A loop methionine, flanked in sequence by a histidine and a glycine, marked the site where a nanobody was modelled against a blue (type 1) copper domain-containing protein from an unclassified Mesorhizobium. The surrounding loops offered a mixture of nonpolar side chains, backbone groups and acidic residues.

Target sequence: MSNTVTVEIRNFAFHPARAEINPGDKVIWRNHDHMGHSALRQREPLFDTGVLLSGESSLPITFDAESDNEGFEYFCEPHPQMKGTVVSKSDK

Starting nanobody: QVQLVESGGGLVQPGGSLRLSCAASRSLSDFSLMGWYRQAPGKERESVASHLYSGKAYYADSVKGRFTISRDNAKNTVYLQMNSLKPEDTAVYYCTTEYSNSKEQSWGQGTQVTVSS

Predicted starting complex, target first:
């Protein structure tokens, strides 16, 4: 029933930087850099992939809530200027 | 510019232990993430362990439960305790550092670990 969307981490950036999903979908993060990266959100809904070593993928994280158009913003904990957004909205 | 000097490598029998050290020329508080990578002959370099300055540690699946990363801030030194060593752990081990506001990653020269009978 739900889809799984992959966010690729490459060259100190999240791809896509703005991941558009439907409520109930899952997201995984996959790190292609030689450096450790993570996806951390410190506001509700909270999530933390933990540091993903080179070549690692996170466990799937489920997003049940809808977001507004600004989405659920997150950042890389070891590199806080690396930012991404998950936008959880029903298709029309 | 940071200098990283690894030590503690050597030849050890399977099941043995080694402790690797990485002395940094700067305070460890300057780094957001410190880590250990390894490269075996004919293989790509792979991550082994990492340590956020906040204290969280992360490990590759292949070393979980056997290796422990730690640090001593007073000595500007990061450690890798390697227990229950296997022949597949044979590699050159590199200490690395990362900065919170830069794409820079610093590497040491490496220390050889050989696990063989």
């Amino acid at each position: 029933m739900s889809n799984t969307v992959t966010v690729e981490i490459r060259n100190f950036a999240f791809h896509p930087a703005r991941a558009e999903i439907n409520p109930g979908d899952k997201v995984i993060w996959r790190n292609h850099d030689h450096m450790g990266h993570s996806a951390l959100r410190q506001r509700e809904p909270l999530f933390d992939t933990g540091v993903l070593l080179s070549g690692e993928s996170s466990l799937p994280i489920t997003f049940d809530a809808e977001s507004d158009n600004e989405g659920f913003e997150y950042f890389c904990e070891p590199h806080p200027q690396m930012k991404g957004t998950v936008v959880s909205k029903s298709d029309k | 510019q940071v200098q990283l000097v690894e030590s503690g490598g050597g030849l050890v029998q399977p099941g043995g232990s080694l402790r690797l050290s990485c002395a940094a020329s700067r305070s460890l508080s300057d780094f957001s993430l410190m880590g250990w990578y390894r490269q075996a002959p004919g293989k790509e370099r792979e991550s082994v362990a990492s340590h956020l300055y906040s204290g969280k540690a992360y490990y590759a699946d292949s070393v979980k439960g056997r290796f422990t990363i730690s640090r001593d801030n007073a000595k500007n030194t990061v450690y890798l305790q390697m227990n229950s060593l296997k022949p597949e752990d044979t590699a050159v081990y590199y200490c690395t550092t990362e900065y919170s506001n830069s794409k820079e990653q610093s590497w040491g020269q490496g220390t050889q670990v050989t696990v063989s009978s």

All structures and outcomes here were computed, and no affinity was measured. Residues were numbered sequentially along each chain, without an antibody numbering scheme.

In the starting model, the binder's CDR1 lay against target Gly36 and Pro78, CDR2 reached target Asp48, Val51 and Glu77, and CDR3 met target Phe12, Met35 and His79. Each candidate was made from, and compared with, the best design so far, called the reference.

Incorporating S100W+Q105I was predicted to reduce affinity sharply. In the reference CDR3, Ser100 had grazed target Pro78, His79 and Pro80, while Gln105 had rested on target Met35. Both substitutions added nonpolar character, but the candidate could not be placed reliably on the target, and neither could be blamed alone.

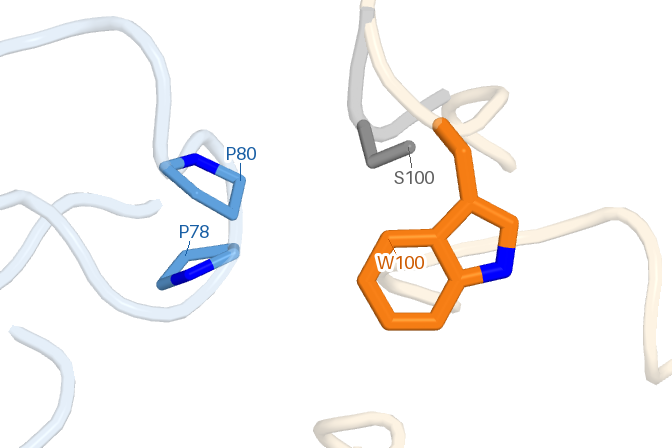
S100W is overlaid on the earlier pose near target Pro78 and Pro80, with the old side chain gray, the new one orange and target residues blue. The close-ups each come from a single predicted structure, whose polar contacts are dashed; the text counts only contacts that most of the models share.

If L33A+E98D were made, the prediction ran, binding would be severely compromised. Leu33 in CDR1 had covered target Gly36 and Pro78. Glu98 in CDR3 had lain against target Met35 and hydrogen-bonded to the Gly36 backbone and His79. Both replacements were shorter, so lost reach was a plausible cause, although no dependable pose emerged to confirm it.

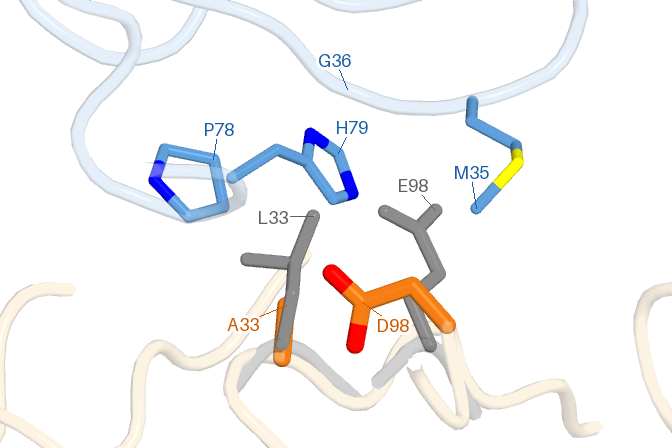
L33A+E98D is overlaid on the earlier pose beside target Met35, Gly36, Pro78 and His79.

Relative to the reference, S32G gave a roughly equivalent binder in the model. Ser32 in CDR1 had packed against target Pro78 and hydrogen-bonded to its backbone, whereas glycine scarcely reached it. The serine's contacts apparently contributed little on balance, and the starting design remained the reference.

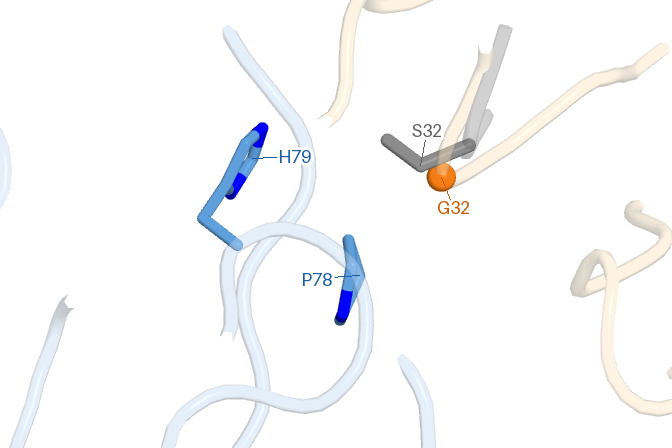
S32G is shown with target Pro78 and His79.

Q105M amounted to a large downgrade in predicted binding. Gln105 in CDR3 had leaned on target Met35, for which another methionine might have seemed a natural partner. Yet exchanging the amide for a thioether left no trustworthy bound arrangement, a result the original contact did not explain.

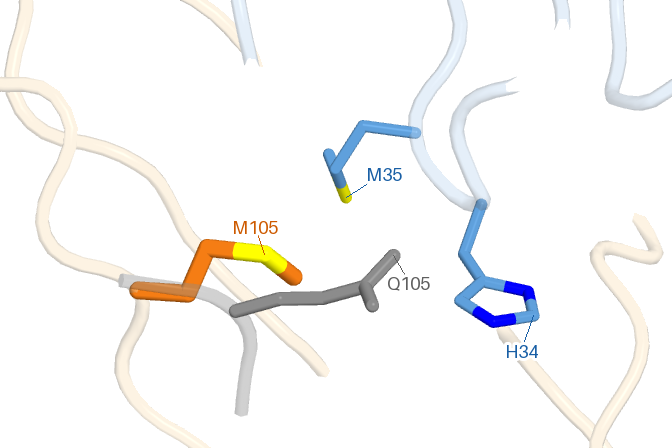
Q105M is shown beside target His34 and Met35.

The S32G+K103P form was predicted to grip the target more tightly, and it became the reference. Pro103 in CDR3 took over the lysine's packing against target Phe12. Gly32 again only brushed target Pro78, and framework Ser47 lost its hydrogen bond to the backbone of target Ser54. Since S32G alone had been neutral, the gain pointed to proline, at least alongside that glycine. Its ring may have steadied the loop while offering a nonpolar face to the phenylalanine.

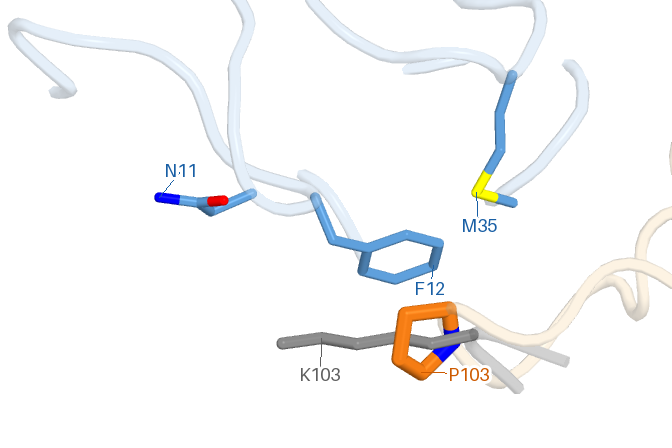
K103P is shown with target Asn11, Phe12 and Met35.

Incorporating L52I+K56E lowered the predicted affinity. Within CDR2, Ile52 kept the leucine's contacts with target Val51, Glu77 and Pro78. Lys56, however, had formed salt bridges with target Asp48 and Glu77, and its replacement found no stable partner. Reversing the charge beside those carboxylates was the likelier cause, though the substitutions were not tested separately.

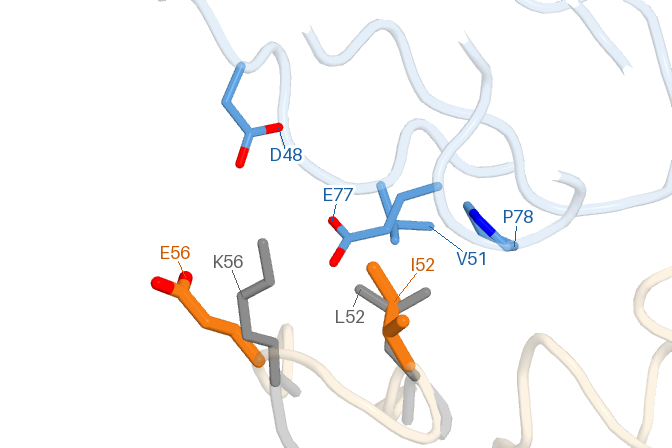
L52I+K56E is shown among target Asp48, Val51, Glu77 and Pro78.

With S100W+S102P in place, binding was expected to be badly compromised. In CDR3, Ser100 had made glancing contact with target Pro78, His79 and Pro80, as had Ser102 with target Phe12, Met35 and His79. A bulky indole and a backbone-restricting proline might have disturbed the loop, but without a credible pose this remained conjecture.

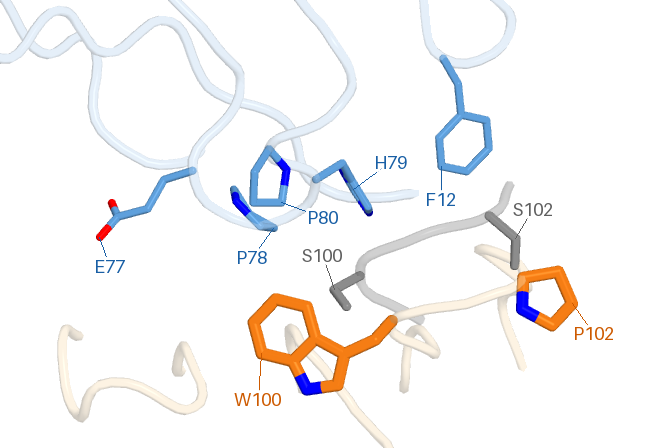
S100W+S102P is shown with target Phe12, Glu77, Pro78, His79 and Pro80.

Compared with the reference, P103V made the nanobody a poorer predicted binder. Valine still met target Phe12, so the contacts alone did not account for the decline. Lysine, proline and valine had all reached that ring from this CDR3 position, suggesting that proline's advantage lay in its shape or its restraint of the backbone.

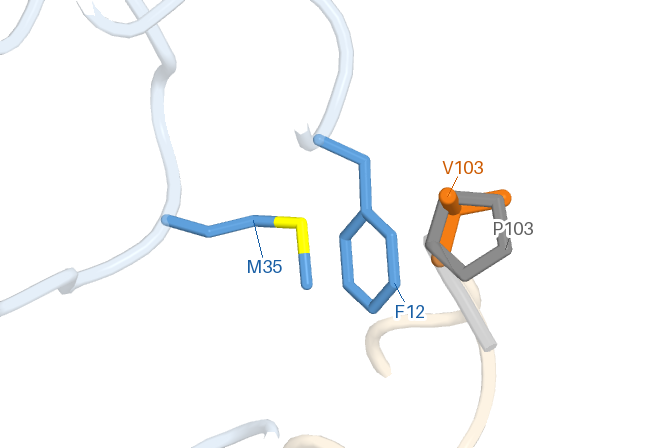
P103V is shown beside target Phe12 and Met35.

Y99F could be regarded as neutral for predicted binding. Tyrosine and phenylalanine at this CDR3 position both made only marginal contact with target His79, so the hydroxyl seemed to do little at the interface. The substitution was not carried forward.

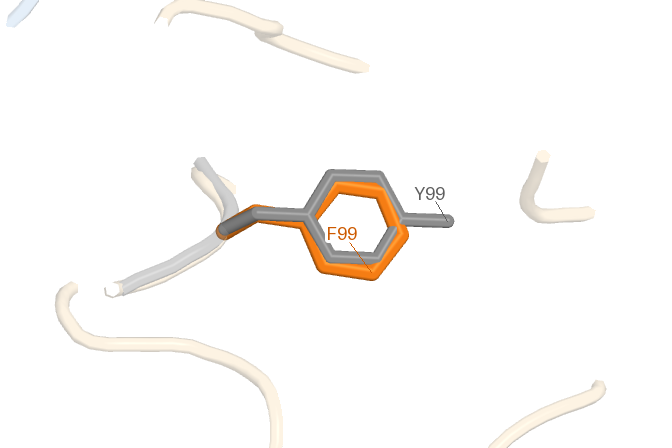
Y99F is shown with no target residue near enough to be drawn.

The Y58K form held the target more tightly in the model and became the reference. Tyr58 in CDR2 had lain against target Gly50 and Val51. Lysine kept the packing on Val51, hydrogen-bonded to its backbone and formed a salt bridge with target Glu56. A hydrocarbon stem with a charged tip appeared well suited to a nonpolar patch bordered by an acid.

Other contacts shifted too. Target Glu77 gained a hydrogen bond from binder Ser54 and packing from binder Lys56. Binder Leu33 and Ser47 ceased to pack against target Pro78 and Leu53, respectively, and framework Tyr37 lost its hydrogen bond to the backbone of target His34.

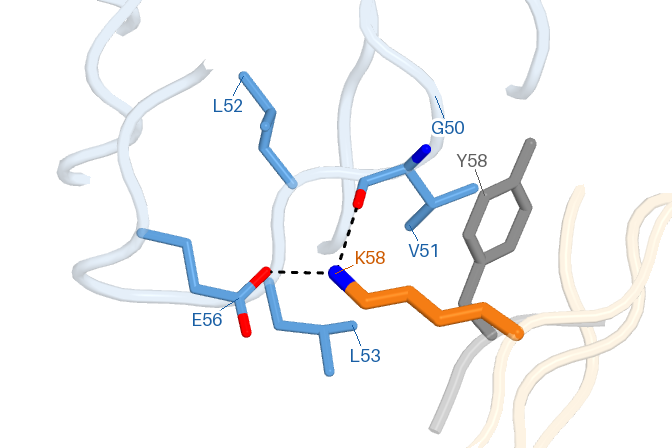
Y58K is shown with target Gly50, Val51, Leu52, Leu53 and Glu56.

Incorporating E98S+S100W left predicted affinity essentially unaltered, and the reference stood. In CDR3, Ser98 still touched target Met35 but lacked the glutamate's hydrogen bonds to Gly36 and His79, while Trp100 settled onto target Pro78 and Pro80. Binder Leu33 traded target Val51 for Met35, and binder Tyr37 regained its hydrogen bond. New packing may have offset the lost polar contacts.

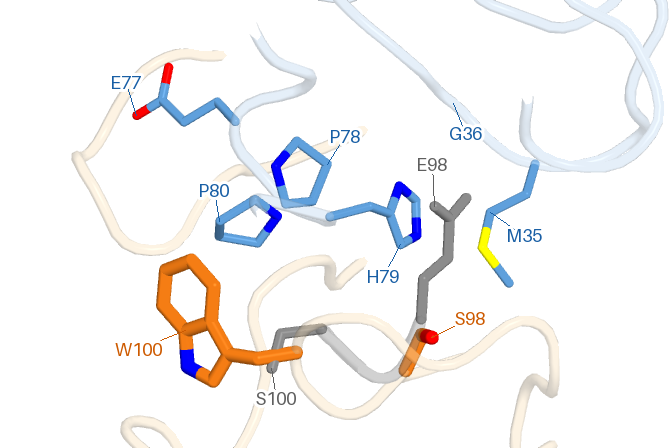
E98S+S100W is shown near target Met35, Gly36, Pro78, His79 and Pro80.

If L33E were made, binding would be gravely compromised, according to the prediction. Leu33 in CDR1 had sat against target Gly36 and Val51, and the glutamate variant yielded no reliable complex. Those neighbours offered no countercharge, so burying a carboxylate there was probably costly.

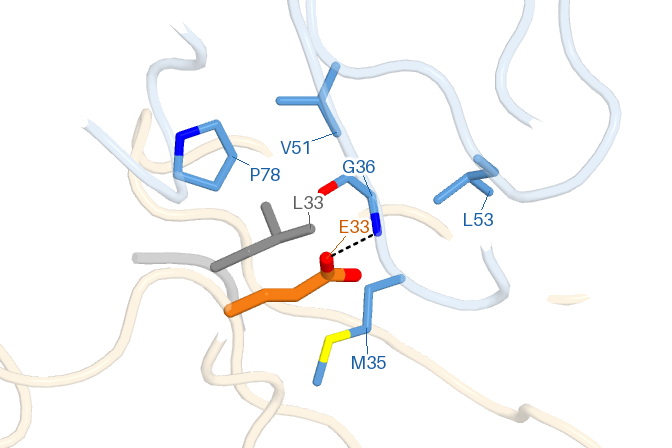
L33E is shown among target Met35, Gly36, Val51, Leu53 and Pro78.

Relative to the reference, S54T produced a binder of about equal predicted strength. Threonine preserved the hydrogen bond from CDR2 to target Glu77 and added packing against it. Binder Tyr53 also packed against that glutamate and bonded to its backbone. The extra contacts brought no clear benefit, and serine was retained.

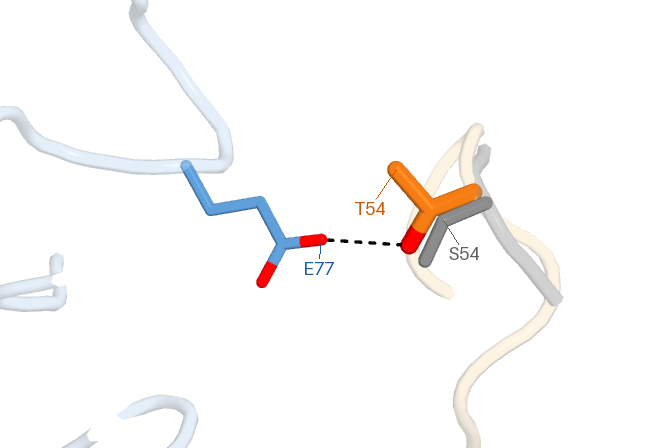
S54T is shown beside target Glu77.

S54L+S102N represented a steep downgrade in computed binding. Leucine removed the CDR2 hydroxyl that had bonded to target Glu77, while asparagine enlarged a CDR3 residue that had skimmed target Phe12, Met35 and His79. The missing hydroxyl may have mattered, but the pose was too uncertain to interpret and neither substitution was isolated.

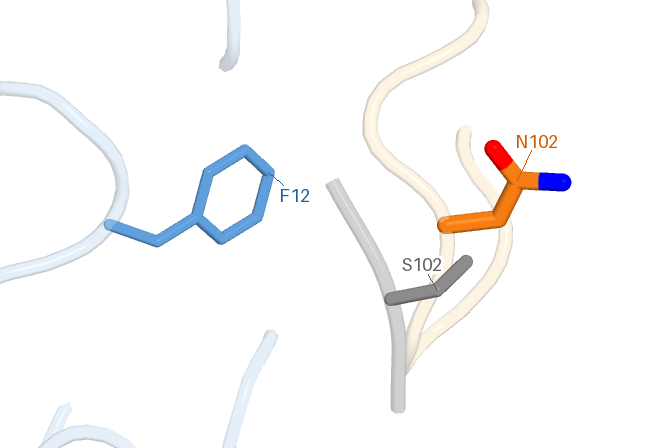
S102N is shown beside target Phe12.

The E98S+S100R form was predicted to grip the target less tightly. In CDR3, Ser98 contacted target Phe12 and Met35 and bonded to His79, but lost the bond to the Gly36 backbone. Arg100 merely grazed the target from Pro78 to Gln81. Binder Leu33 and Tyr37 gained contacts, while binder Ser54 lost its bond to target Glu77 and binder Lys56 its packing there. Comparison with E98S+S100W suggested that tryptophan suited the target's prolines better than arginine did.

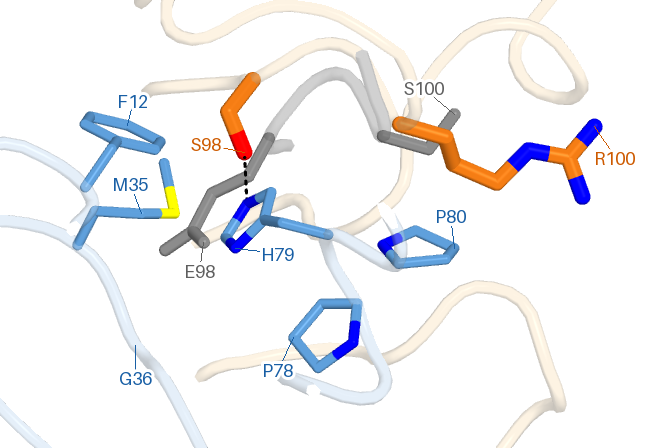
E98S+S100R is shown with target Phe12, Met35, Gly36, Pro78, His79 and Pro80.

Incorporating L33N greatly reduced predicted affinity. Where the CDR1 leucine had packed against target Gly36 and Val51, asparagine hardly reached Gly36 and Pro78. Binder Ser54 and Glu98 also lost their hydrogen bonds to target Glu77 and Gly36, and new contacts from binder Tyr37 and Lys58 did not compensate. Together with the alanine and glutamate variants, this implied a need for nonpolar bulk at position 33.

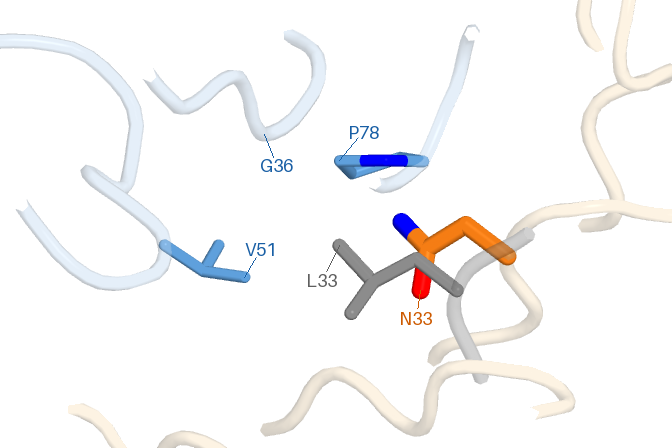
L33N is shown beside target Gly36, Val51 and Pro78.

Were G32Q introduced, the model indicated, binding would suffer heavily. Glutamine in CDR1 pressed against target Pro78, which glycine had only brushed, and binder Leu33, Tyr37 and Ser47 recovered contacts seen in the starting design. These additions did not explain the loss. As serine and glycine had both been tolerated, the position perhaps required a small residue.

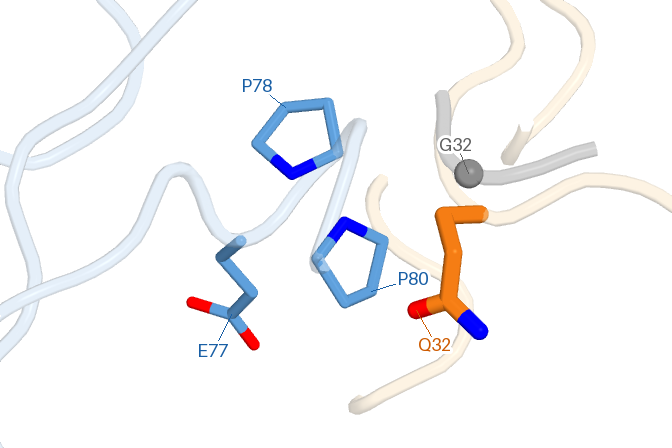
G32Q is shown with target Glu77, Pro78 and Pro80.

Against the reference, L52Y+E98G made a far poorer predicted binder, with no convincing pose. Leu52 in CDR2 had fitted among target Val51, Glu77 and Pro78, where tyrosine may have been too large. Glycine in CDR3 removed the side chain that had engaged target Met35, Gly36 and His79. Either change, or both, could have been responsible.

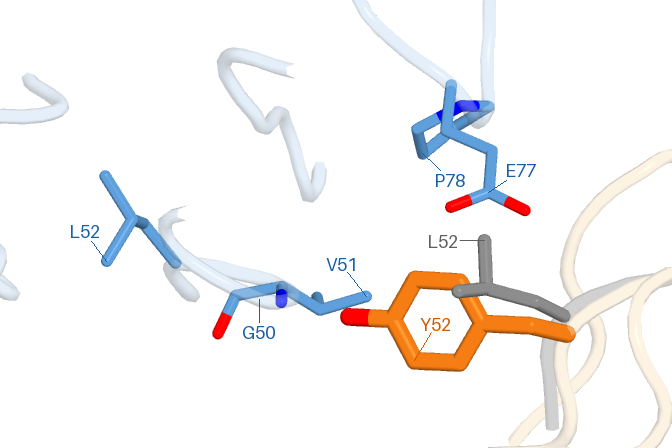
L52Y is overlaid on the earlier pose near target Gly50, Val51, Leu52, Glu77 and Pro78.

S102R+Q105I counted as an upgrade to predicted binding, and both CDR3 substitutions were kept. Gln105 had by then only skimmed target His34 and Met35, whereas isoleucine packed against the methionine. Arg102, like the serine before it, lightly touched target Phe12 and Met35, with Gln81 replacing His79 as a neighbour. Nonpolar packing was a plausible source of the gain, but the credit belonged to the pair, particularly as Q105M and S100W+Q105I had fared badly in the starting design.

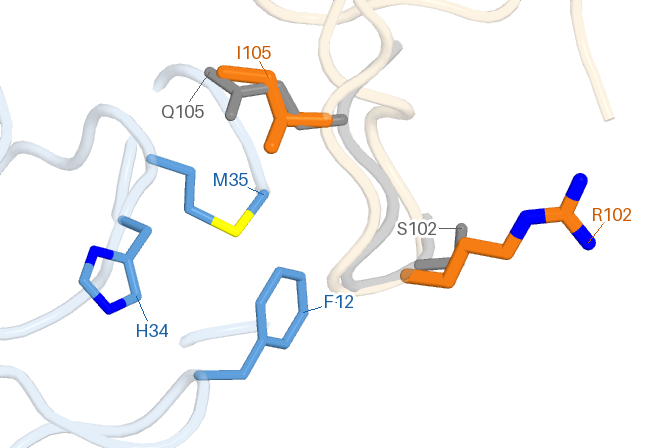
S102R+Q105I is shown with target Phe12, His34 and Met35.

The best design overall carried S32G+Y58K+S102R+K103P+Q105I. It was predicted to bind far better than the starting nanobody, and its interface was modelled with confidence.

Final sequence: QVQLVESGGGLVQPGGSLRLSCAASRSLSDFGLMGWYRQAPGKERESVASHLYSGKAKYADSVKGRFTISRDNAKNTVYLQMNSLKPEDTAVYYCTTEYSNRPEISWGQGTQVTVSS

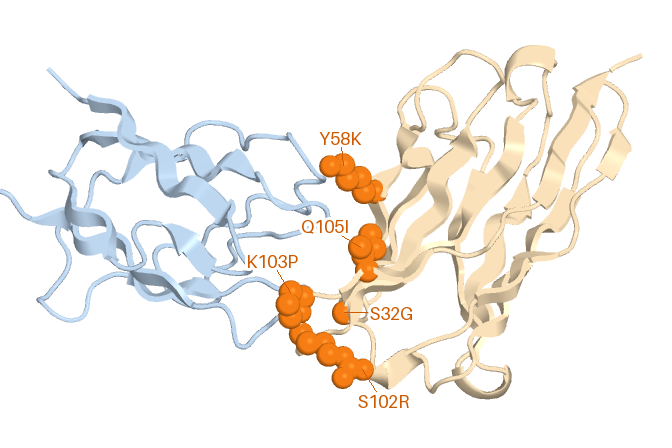
The final complex is shown with the target pale blue, the binder pale orange and the side chains that differ from the start as orange spheres.

The predictions favored a binder with a nonpolar centre and positive charge facing the target's acids. Binder Leu33 and Leu52 covered target Val51 and Pro78. In CDR2, Lys56 paired with target Asp48 and Glu77, Lys58 paired with target Glu56, and either serine or threonine at position 54 bonded to target Glu77. In CDR3, Glu98 engaged target Met35, Gly36 and His79, Pro103 met target Phe12, and Ile105, introduced with Arg102, lay against target Met35. The backbones of binder Tyr99 and Asn101 added hydrogen bonds to target His79 and Gln81.

The predictions disfavored polar or charged residues at binder position 33, glutamine in place of a small residue at 32, valine in place of proline at 103 and, in the starting design, methionine at 105. Paired substitutions also argued, less directly, against an acid at 56 and against shortening Glu98, which was tolerated only when tryptophan at 100 packed against the target's prolines.